User: The target is a response regulator from Hyphomicrobium: MKRCLIADHSEVVRKVARHYLESLSCEVVEARNADEALHVISTQNIAAVLLDWRLPGKTTVEFLSALRFSGIEHRPLVIYITTENDPADIRKAFAAGAHTYLLKPFDRESFTETMRNAALAPITVGGPSPTAGGSGYGHSDVHMPASASSMRP
The starting minibinder is: QSGELSDEELAFLHRLQMRAERMAKKLAAAASSDNSKPVTAELIEELYERIDEAMDKAVERVQKTGKLDIEELAESMFNFLMELQ

The predicted pose of the binder on its target:
Amino acid sequence: MKRCLIADHSEVVRKVARHYLESLSCEVVEARNADEALHVISTQNIAAVLLDWRLPGKTTVEFLSALRFSGIEHRPLVIYITTENDPADIRKAFAAGAHTYLLKPFDRESFTETMRNAALAPITVGGPSPTAGGSGYGHSDVHMPASASSMRP
Amino acid sequence: QSGELSDEELAFLHRLQMRAERMAKKLAAAASSDNSKPVTAELIEELYERIDEAMDKAVERVQKTGKLDIEELAESMFNFLMELQ
């Protein structure tokens, strides 16, 4: 069972994401701020982090930089959670180390599709690779793991 | 039921929270056009923290009473956002 971290200050968002992750057979850990999230990542084997765009304590770039400098051998897959399909913001998160993104509000379908495309679910669904719960960007200009399905029809 | 929210209740709360956050951002931007109070990251963060507190209280109320009055909650969040003006 993969262990996933929900890094979000909102209890509602954490409850929604927990329910969806548990439906995907993920073990869930929660953090309400950047310090808690980094502590969890440093002390546990976290497969994925759902990182909220306004996690208290650090900006997205600061958080991802702290993660890179931590020297962690098992870096989690980072799903950037944000409210706006703003290409500049999403590109900045991606450049800092986010692997994909998911727009709020998300529902079970958009959440599950994003997680499956990121290769966290046990079953791979043939969803669109360039869209991760929002308007898609091509991700050929960054080094992505094969979890986003590099097969192009 | 009591102490655990259904998927539908959680989805509703999630959408309501996002609508409140979008409105707070718009209200903060409108206030900054007052020339004397620019919108700052601190103001926006404070507005979001107030929304988070309201949502947390709503969750606690459902957990204690087993009831989610969707219309009452929506009105409460709307009234809260109007106080930000």
């Amino acid at each position: 069972m993969k262990r996933c971290l929900i890094a979000d200050h909102s209890e509602v968002v954490r409850k929604v994401a927990r329910h969806y992750l548990e439906s995907l057979s993920c073990e869930v850990v929660e953090a309400r701020n950047a310090d808690e999230a980094l502590h969890v990542i440093s002390t546990q084997n976290i497969a994925a982090v759902l990182l909220d765009w306004r996690l208290p304590g650090k900006t997205t770039v600061e958080f991802l930089s702290a993660l890179r400098f931590s020297g962690i051998e098992h870096r989690p897959l980072v799903i950037y959670i944000t409210t706006e399909n703003d290409p500049a913001d999403i590109r900045k998160a991606f450049a800092a180390g986010a692997h994909t993104y998911l727009l709020k509000p998300f529902d079970r379908e958009s959440f599950t599709e994003t997680m499956r495309n990121a290769a966290l679910a046990p079953i791979t669904v043939g969803g669109p690779s360039p869209t991760a719960g929002g308007s898609g960007y091509g991700h050929s200009d960054v080094h992505m793991p094969a979890s986003a399905s590099s097969m192009r029809p | 039921q009591s102490g655990e929210l259904s998927d539908e209740e959680l989805a509703f709360l999630h959408r309501l929270q996002m609508r409140a956050e979008r409105m707070a951002k718009k209200l903060a931007a409108a206030a900054s056009s007052d020339n004397s109070k620019p919108v700052t990251a601190e103001l926006i963060e404070e507005l979001y923290e107030r929304i988070d507190e309201a949502m947390d209280k709503a969750v606690e109320r459902v957990q204690k009473t087993g009831k989610l009055d969707i219309e009452e909650l929506a009105e409460s969040m709307f009234n809260f956002l109007m106080e930000l003006q």

Reply: All structures and outcomes here are computed, not measured, with each effect resting on how a prediction model scores the interface.

User: Step 1 is Gln17Arg, in the binder's first helix, where Gln17 hydrogen-bonds to the target's Ser10. What happens?

Reply: Predicted binding is reduced, and the model cannot place the variant with confidence. Arginine can also donate hydrogen bonds, but it is longer and charged, so it probably fits poorly where glutamine reaches the small serine.

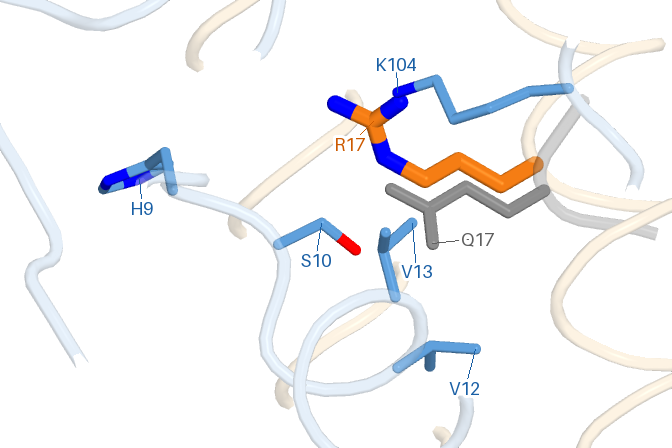
Gln17Arg near the target's His9, Ser10 and Val12, with the old side chain gray, the new one orange and target residues blue. Only one of the repeated predictions is pictured each time, with dashes for its possible hydrogen bonds; the description keeps to bonds found in a majority of the models.

User: Step 2 is Asp52Tyr, in the second helix. The binder's Asp52 hydrogen-bonds to the target's His9 and forms a salt bridge with its Arg54.

Reply: The variant is inferior by the score and has no reliable pose. A bulky, neutral ring cannot form that salt bridge and may crowd His9.

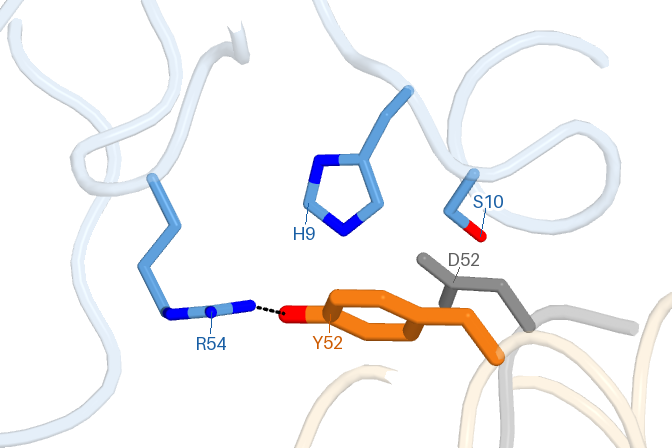
Asp52Tyr with the target's His9, Ser10 and Arg54.

User: What about step 3, Leu10Val? This first-helix leucine rests against the target's Lys15 and Val16.

Reply: It reduces predicted binding and leaves the docking uncertain. Valine is still hydrophobic, but it may be too short to reach the target's helix.

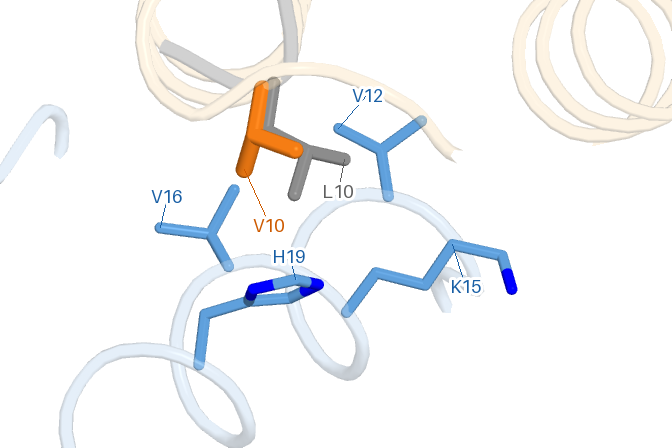
Leu10Val, laid onto the earlier design's pose, near the target's Lys15, Val16 and His19.

User: Step 4 pairs Leu5Phe with Arg22His. Leu5, in a loop, only grazes the target's Lys15. Arg22, in the first helix, hydrogen-bonds to the backbone of the target's Thr83 and forms a salt bridge with Glu84.

Reply: By the score the pair is inferior, and no dependable complex emerges. The shorter, mostly neutral histidine would probably lose the salt bridge, although the phenylalanine could also contribute. The starting design remains the running best.

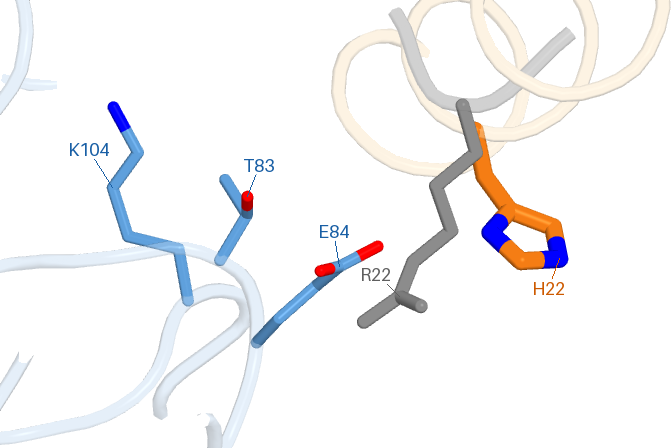
Arg22His with the target's Thr83, Glu84 and Lys104.

User: Step 5 is Asp7Glu, in the first helix. Asp7 forms a salt bridge with the target's Arg108.

Reply: Predicted binding is improved, and this becomes the running best. Glu7 keeps the salt bridge, adds a hydrogen bond to the target's His19, and lies against both His19 and Tyr20. One extra methylene seems to bring the same charge within reach of more partners.

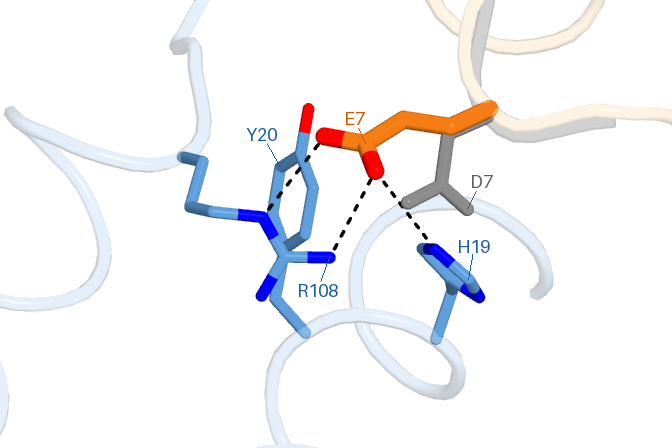
Asp7Glu with the target's His19, Tyr20 and Arg108.

User: Step 6 combines Leu13Tyr and Glu21Thr, both in the first helix. Leu13 sits against the target's Val12, while Glu21 has no consistent partner on the target.

Reply: Predicted binding is greatly reduced, with no trustworthy pose. Tyrosine may be too large for the space beside Val12, and threonine suits a helix less well than glutamate. This step cannot separate the two effects.

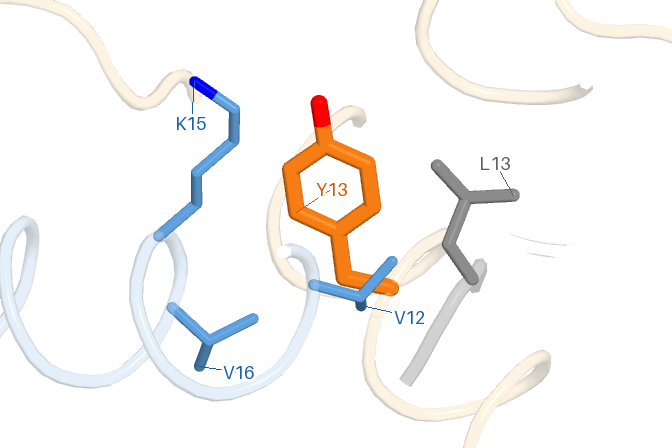
Leu13Tyr, laid onto the earlier design's pose, near the target's Val12, Lys15 and Val16.

User: Step 7 is Leu13Ile alone, at that same contact with Val12. How does it compare?

Reply: It is far inferior to the running best by the score, and its placement is uncertain. Isoleucine matches leucine in size but branches next to the backbone, which suggests that shape or helix preference matters here beyond hydrophobicity.

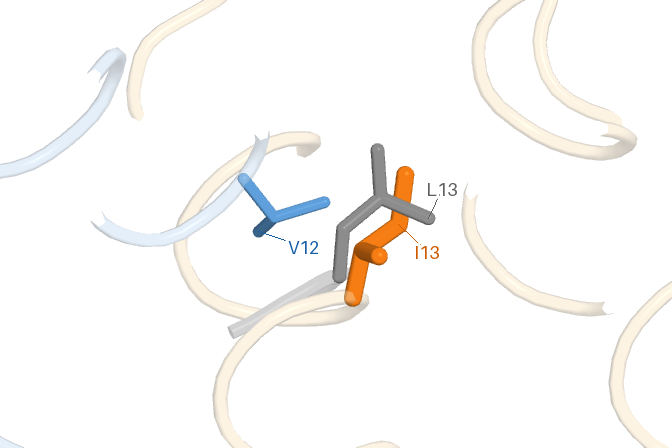
Leu13Ile beside the target's Val12.

User: Step 8 is Tyr48Asn, in the second helix. In the running best, Tyr48 leans on the target's Arg54.

Reply: The substitution sharply reduces predicted binding, and the model finds no convincing arrangement. An aromatic ring offers arginine a broad, flat surface, which the small, polar asparagine probably cannot replace.

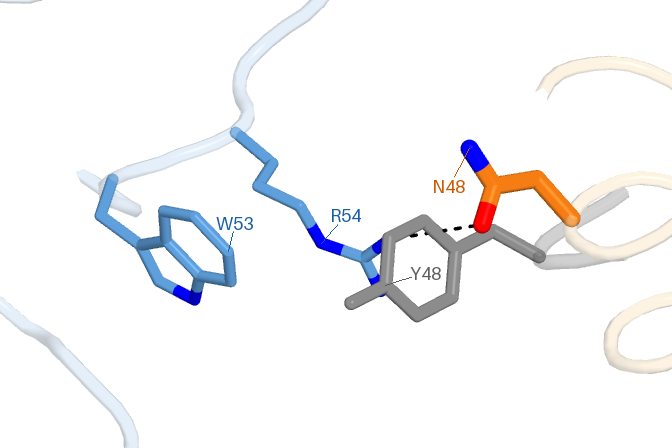
Tyr48Asn with the target's Trp53 and Arg54.

User: Step 9 is Asp56His, also in the second helix. Asp56 lies close to the target's Glu11, which is likewise negative.

Reply: Predicted binding is greatly improved, so His56 joins Glu7 in the running best. The histidine hydrogen-bonds to Glu11, and replacing a repulsion with an attraction is the likely reason for the gain. It comes even though the binder's His14 loses its contact with the target's Lys104 and its hydrogen bond to the Phe106 backbone.

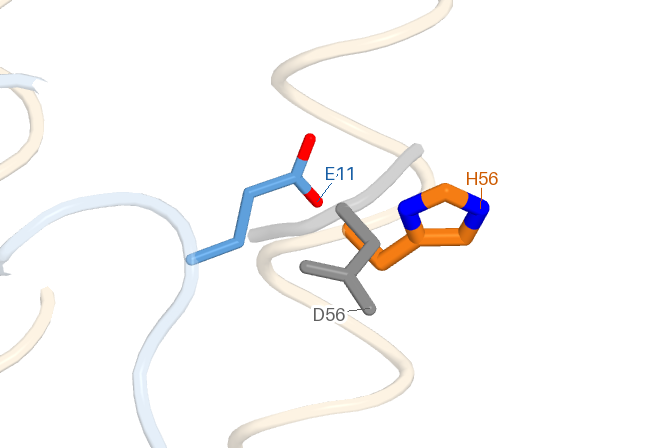
Asp56His beside the target's Glu11.

User: Step 10 makes His14Leu and Tyr48Phe together. His14, in the first helix, now touches the target's Val16, Pro105 and Phe106, and Tyr48 touches Trp53 and Arg54.

Reply: This design is superior by the score, and both substitutions are carried forward. Leu14 keeps those neighbors and adds the target's Val13, while Phe48 keeps its own and adds His9. Elsewhere, the binder's Gln17 settles against Ser10, Glu21 hydrogen-bonds to His9, and Lys25 meets Trp53.

Leucine plausibly suits that nonpolar patch better than a histidine that has lost its hydrogen bond, and phenylalanine preserves the ring at 48. Neither can take the credit alone.

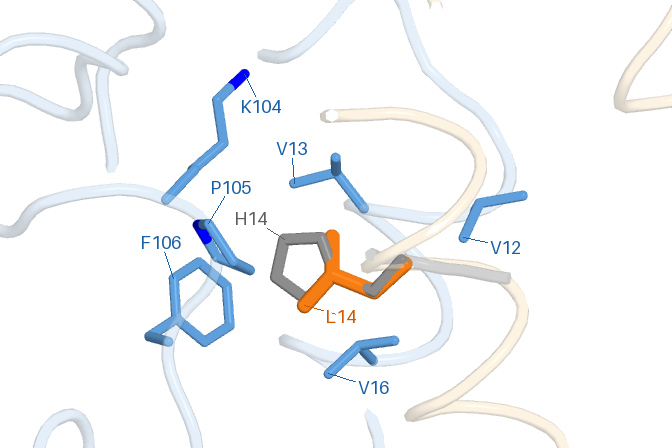
His14Leu with the target's Val13, Val16, Pro105 and Phe106.

User: Step 11 is Leu13Val. Leu13 still lies against the target's Val12.

Reply: Predicted binding is much reduced. The valine also touches Val12, and the binder's Glu45 gains a contact with the target's Arg54. However, Gln17 no longer nestles against Ser10, and Glu21 loses its hydrogen bond to His9. Like isoleucine, valine branches next to the backbone, so it may shift how the first helix sits.

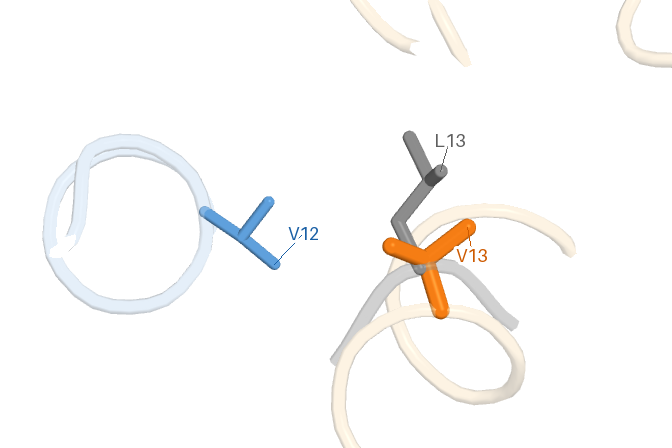
Leu13Val beside the target's Val12.

User: Step 12 combines Leu5Met and Val59Glu. The loop residue Leu5 just brushes the target's Lys15, and Val59, in the second helix, presses against that lysine.

Reply: The score marks this variant as far inferior, and its binding mode is unresolved. Glutamate might seem a natural partner for lysine, but it gives up a nonpolar contact and puts negative charge back near the target's Glu11. That may explain the loss, though the methionine's share is unknown.

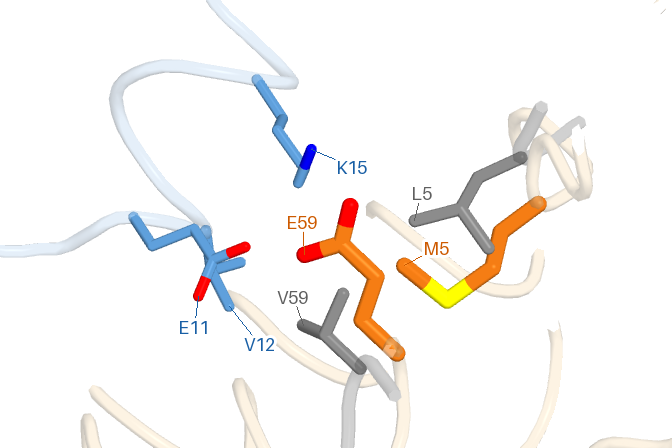
Val59Glu and Leu5Met, laid onto the earlier design's pose, with the target's Glu11, Val12 and Lys15.

User: What does step 13, Leu14Pro, do? Leu14 sits among the target's Val13, Val16, Pro105 and Phe106.

Reply: It greatly reduces predicted binding, and no pose is well supported. Proline lacks the backbone NH that helical hydrogen bonding needs, so it probably distorts the first helix as well as filling the patch poorly.

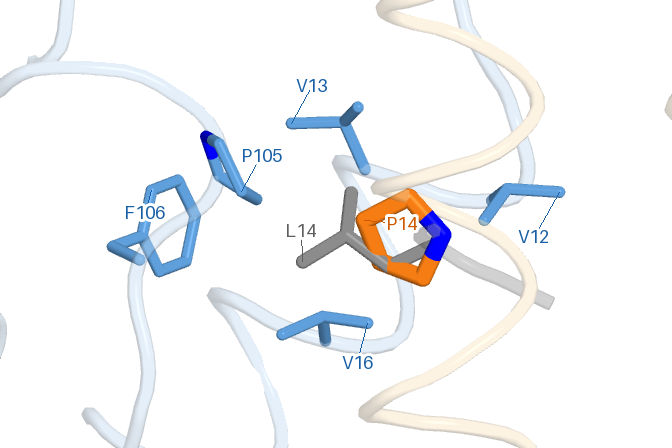
Leu14Pro with the target's Val13, Val16, Pro105 and Phe106.

User: Step 14 is Met18Ile, in the first helix. Met18 contacts the target's Lys104 and Pro105.

Reply: Predicted binding is essentially unchanged, so the running best keeps Met18. Isoleucine retains both contacts and adds the target's Thr83, whose backbone also accepts a hydrogen bond from the binder's Arg22. The site appears to tolerate either hydrophobic shape, and the contacts do not explain why these additions bring no gain.

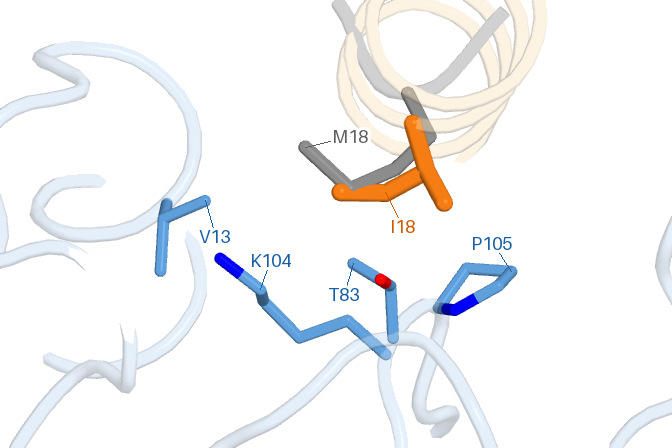
Met18Ile with the target's Thr83, Lys104 and Pro105.

User: Step 15 pairs Glu21Arg with Asp52Ser. The binder's Glu21 and Asp52, one on each helix, both hydrogen-bond to the target's His9, and Asp52 also rests against it.

Reply: Predicted binding is strongly reduced, and the model cannot settle on a complex. His9 loses both acidic partners at once, and the new arginine may be unwelcome near the target's Arg54 and Lys104. Either substitution could be responsible.

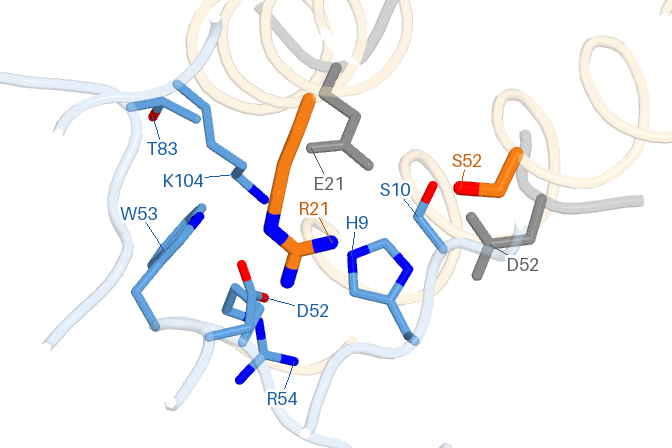
Glu21Arg and Asp52Ser, laid onto the earlier design's pose, with the target's His9, Arg54 and Lys104.

User: Step 16 is Leu14Thr with Lys25Val, both in the first helix. Leu14 occupies the patch around the target's Val13 and Val16, and Lys25 lies along its Trp53.

Reply: The result is far inferior by the score. Thr14 only skims the target's Val12, Val13, Val16 and Pro105, and Val25 makes no lasting contact. The binder's Leu10 also leaves His19 and Phe48 leaves Trp53, although Glu7 gains a hydrogen bond to Tyr20 and Gln17 touches Val12. Both replacements are shorter and less suited to a helix, so together they probably loosen the fit.

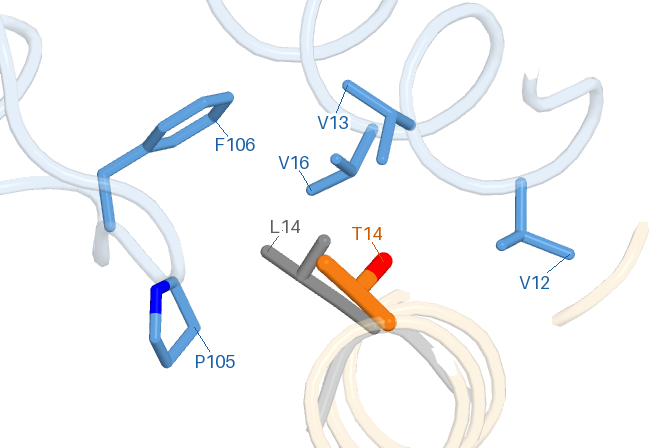
Leu14Thr with the target's Val12, Val13, Val16 and Pro105.

User: Step 17 combines Leu10Phe and Leu14Lys. Leu10 now touches the target's Val16 and His19, while Leu14 touches Val13, Val16, Pro105 and Phe106.

Reply: Predicted binding is greatly reduced, without a credible pose. Lysine would bring a charge into a nonpolar patch, and phenylalanine may crowd Val16, but their effects cannot be told apart.

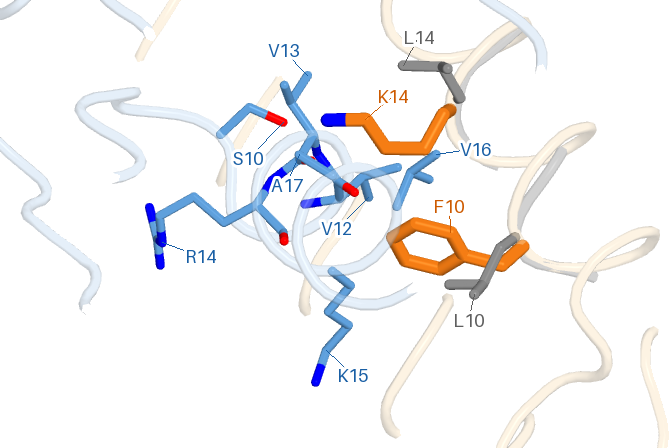
Leu14Lys and Leu10Phe, laid onto the earlier design's pose, with the target's Val13, Lys15 and Val16.

User: Which design is best overall?

Reply: The one from step 10, carrying Asp7Glu, His14Leu, Tyr48Phe and Asp56His. Its predicted binding is greatly improved over the start, and its interface is modelled with confidence.

Its sequence is: QSGELSEEELAFLLRLQMRAERMAKKLAAAASSDNSKPVTAELIEELFERIDEAMHKAVERVQKTGKLDIEELAESMFNFLMELQ

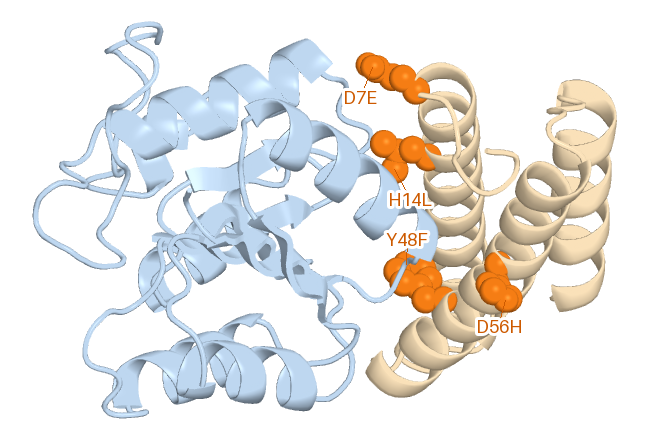
The whole final complex, with the target pale blue, the binder pale orange and the side chains that differ from the start as orange spheres.

User: What does this target want from a binder?

Reply: The predictions favor a hydrophobic center with leucines at binder positions 10, 13 and 14, covering the target's Val12, Val13, Val16, Pro105 and Phe106. Position 18 accepts methionine or isoleucine against Lys104 and Pro105. Position 48 favors an aromatic ring beside Trp53 and Arg54. The gain with Leu14 and Phe48 is seen only as a pair.

Around that center, they favor polar side chains matched in charge and reach: glutamate at 7 for the target's His19 and Arg108, glutamine at 17 for Ser10, and histidine at 56 for Glu11. The best design also has acids at 21 and 52 facing His9, Arg22 facing Glu84, Lys25 on Trp53 and Val59 on Lys15. Of these, only position 52 is tested alone, so the evidence for the others is weaker.

The predictions argue against negative charge beside the target's Glu11, proline within the first helix, valine at 10 or 13, isoleucine at 13, arginine at 17, a small polar residue at 48 and a bulky ring at 52. Paired substitutions also caution against threonine or lysine at 14. Even a conservative hydrophobic swap can be costly on this surface, so the predictions favor matching shape as closely as chemistry.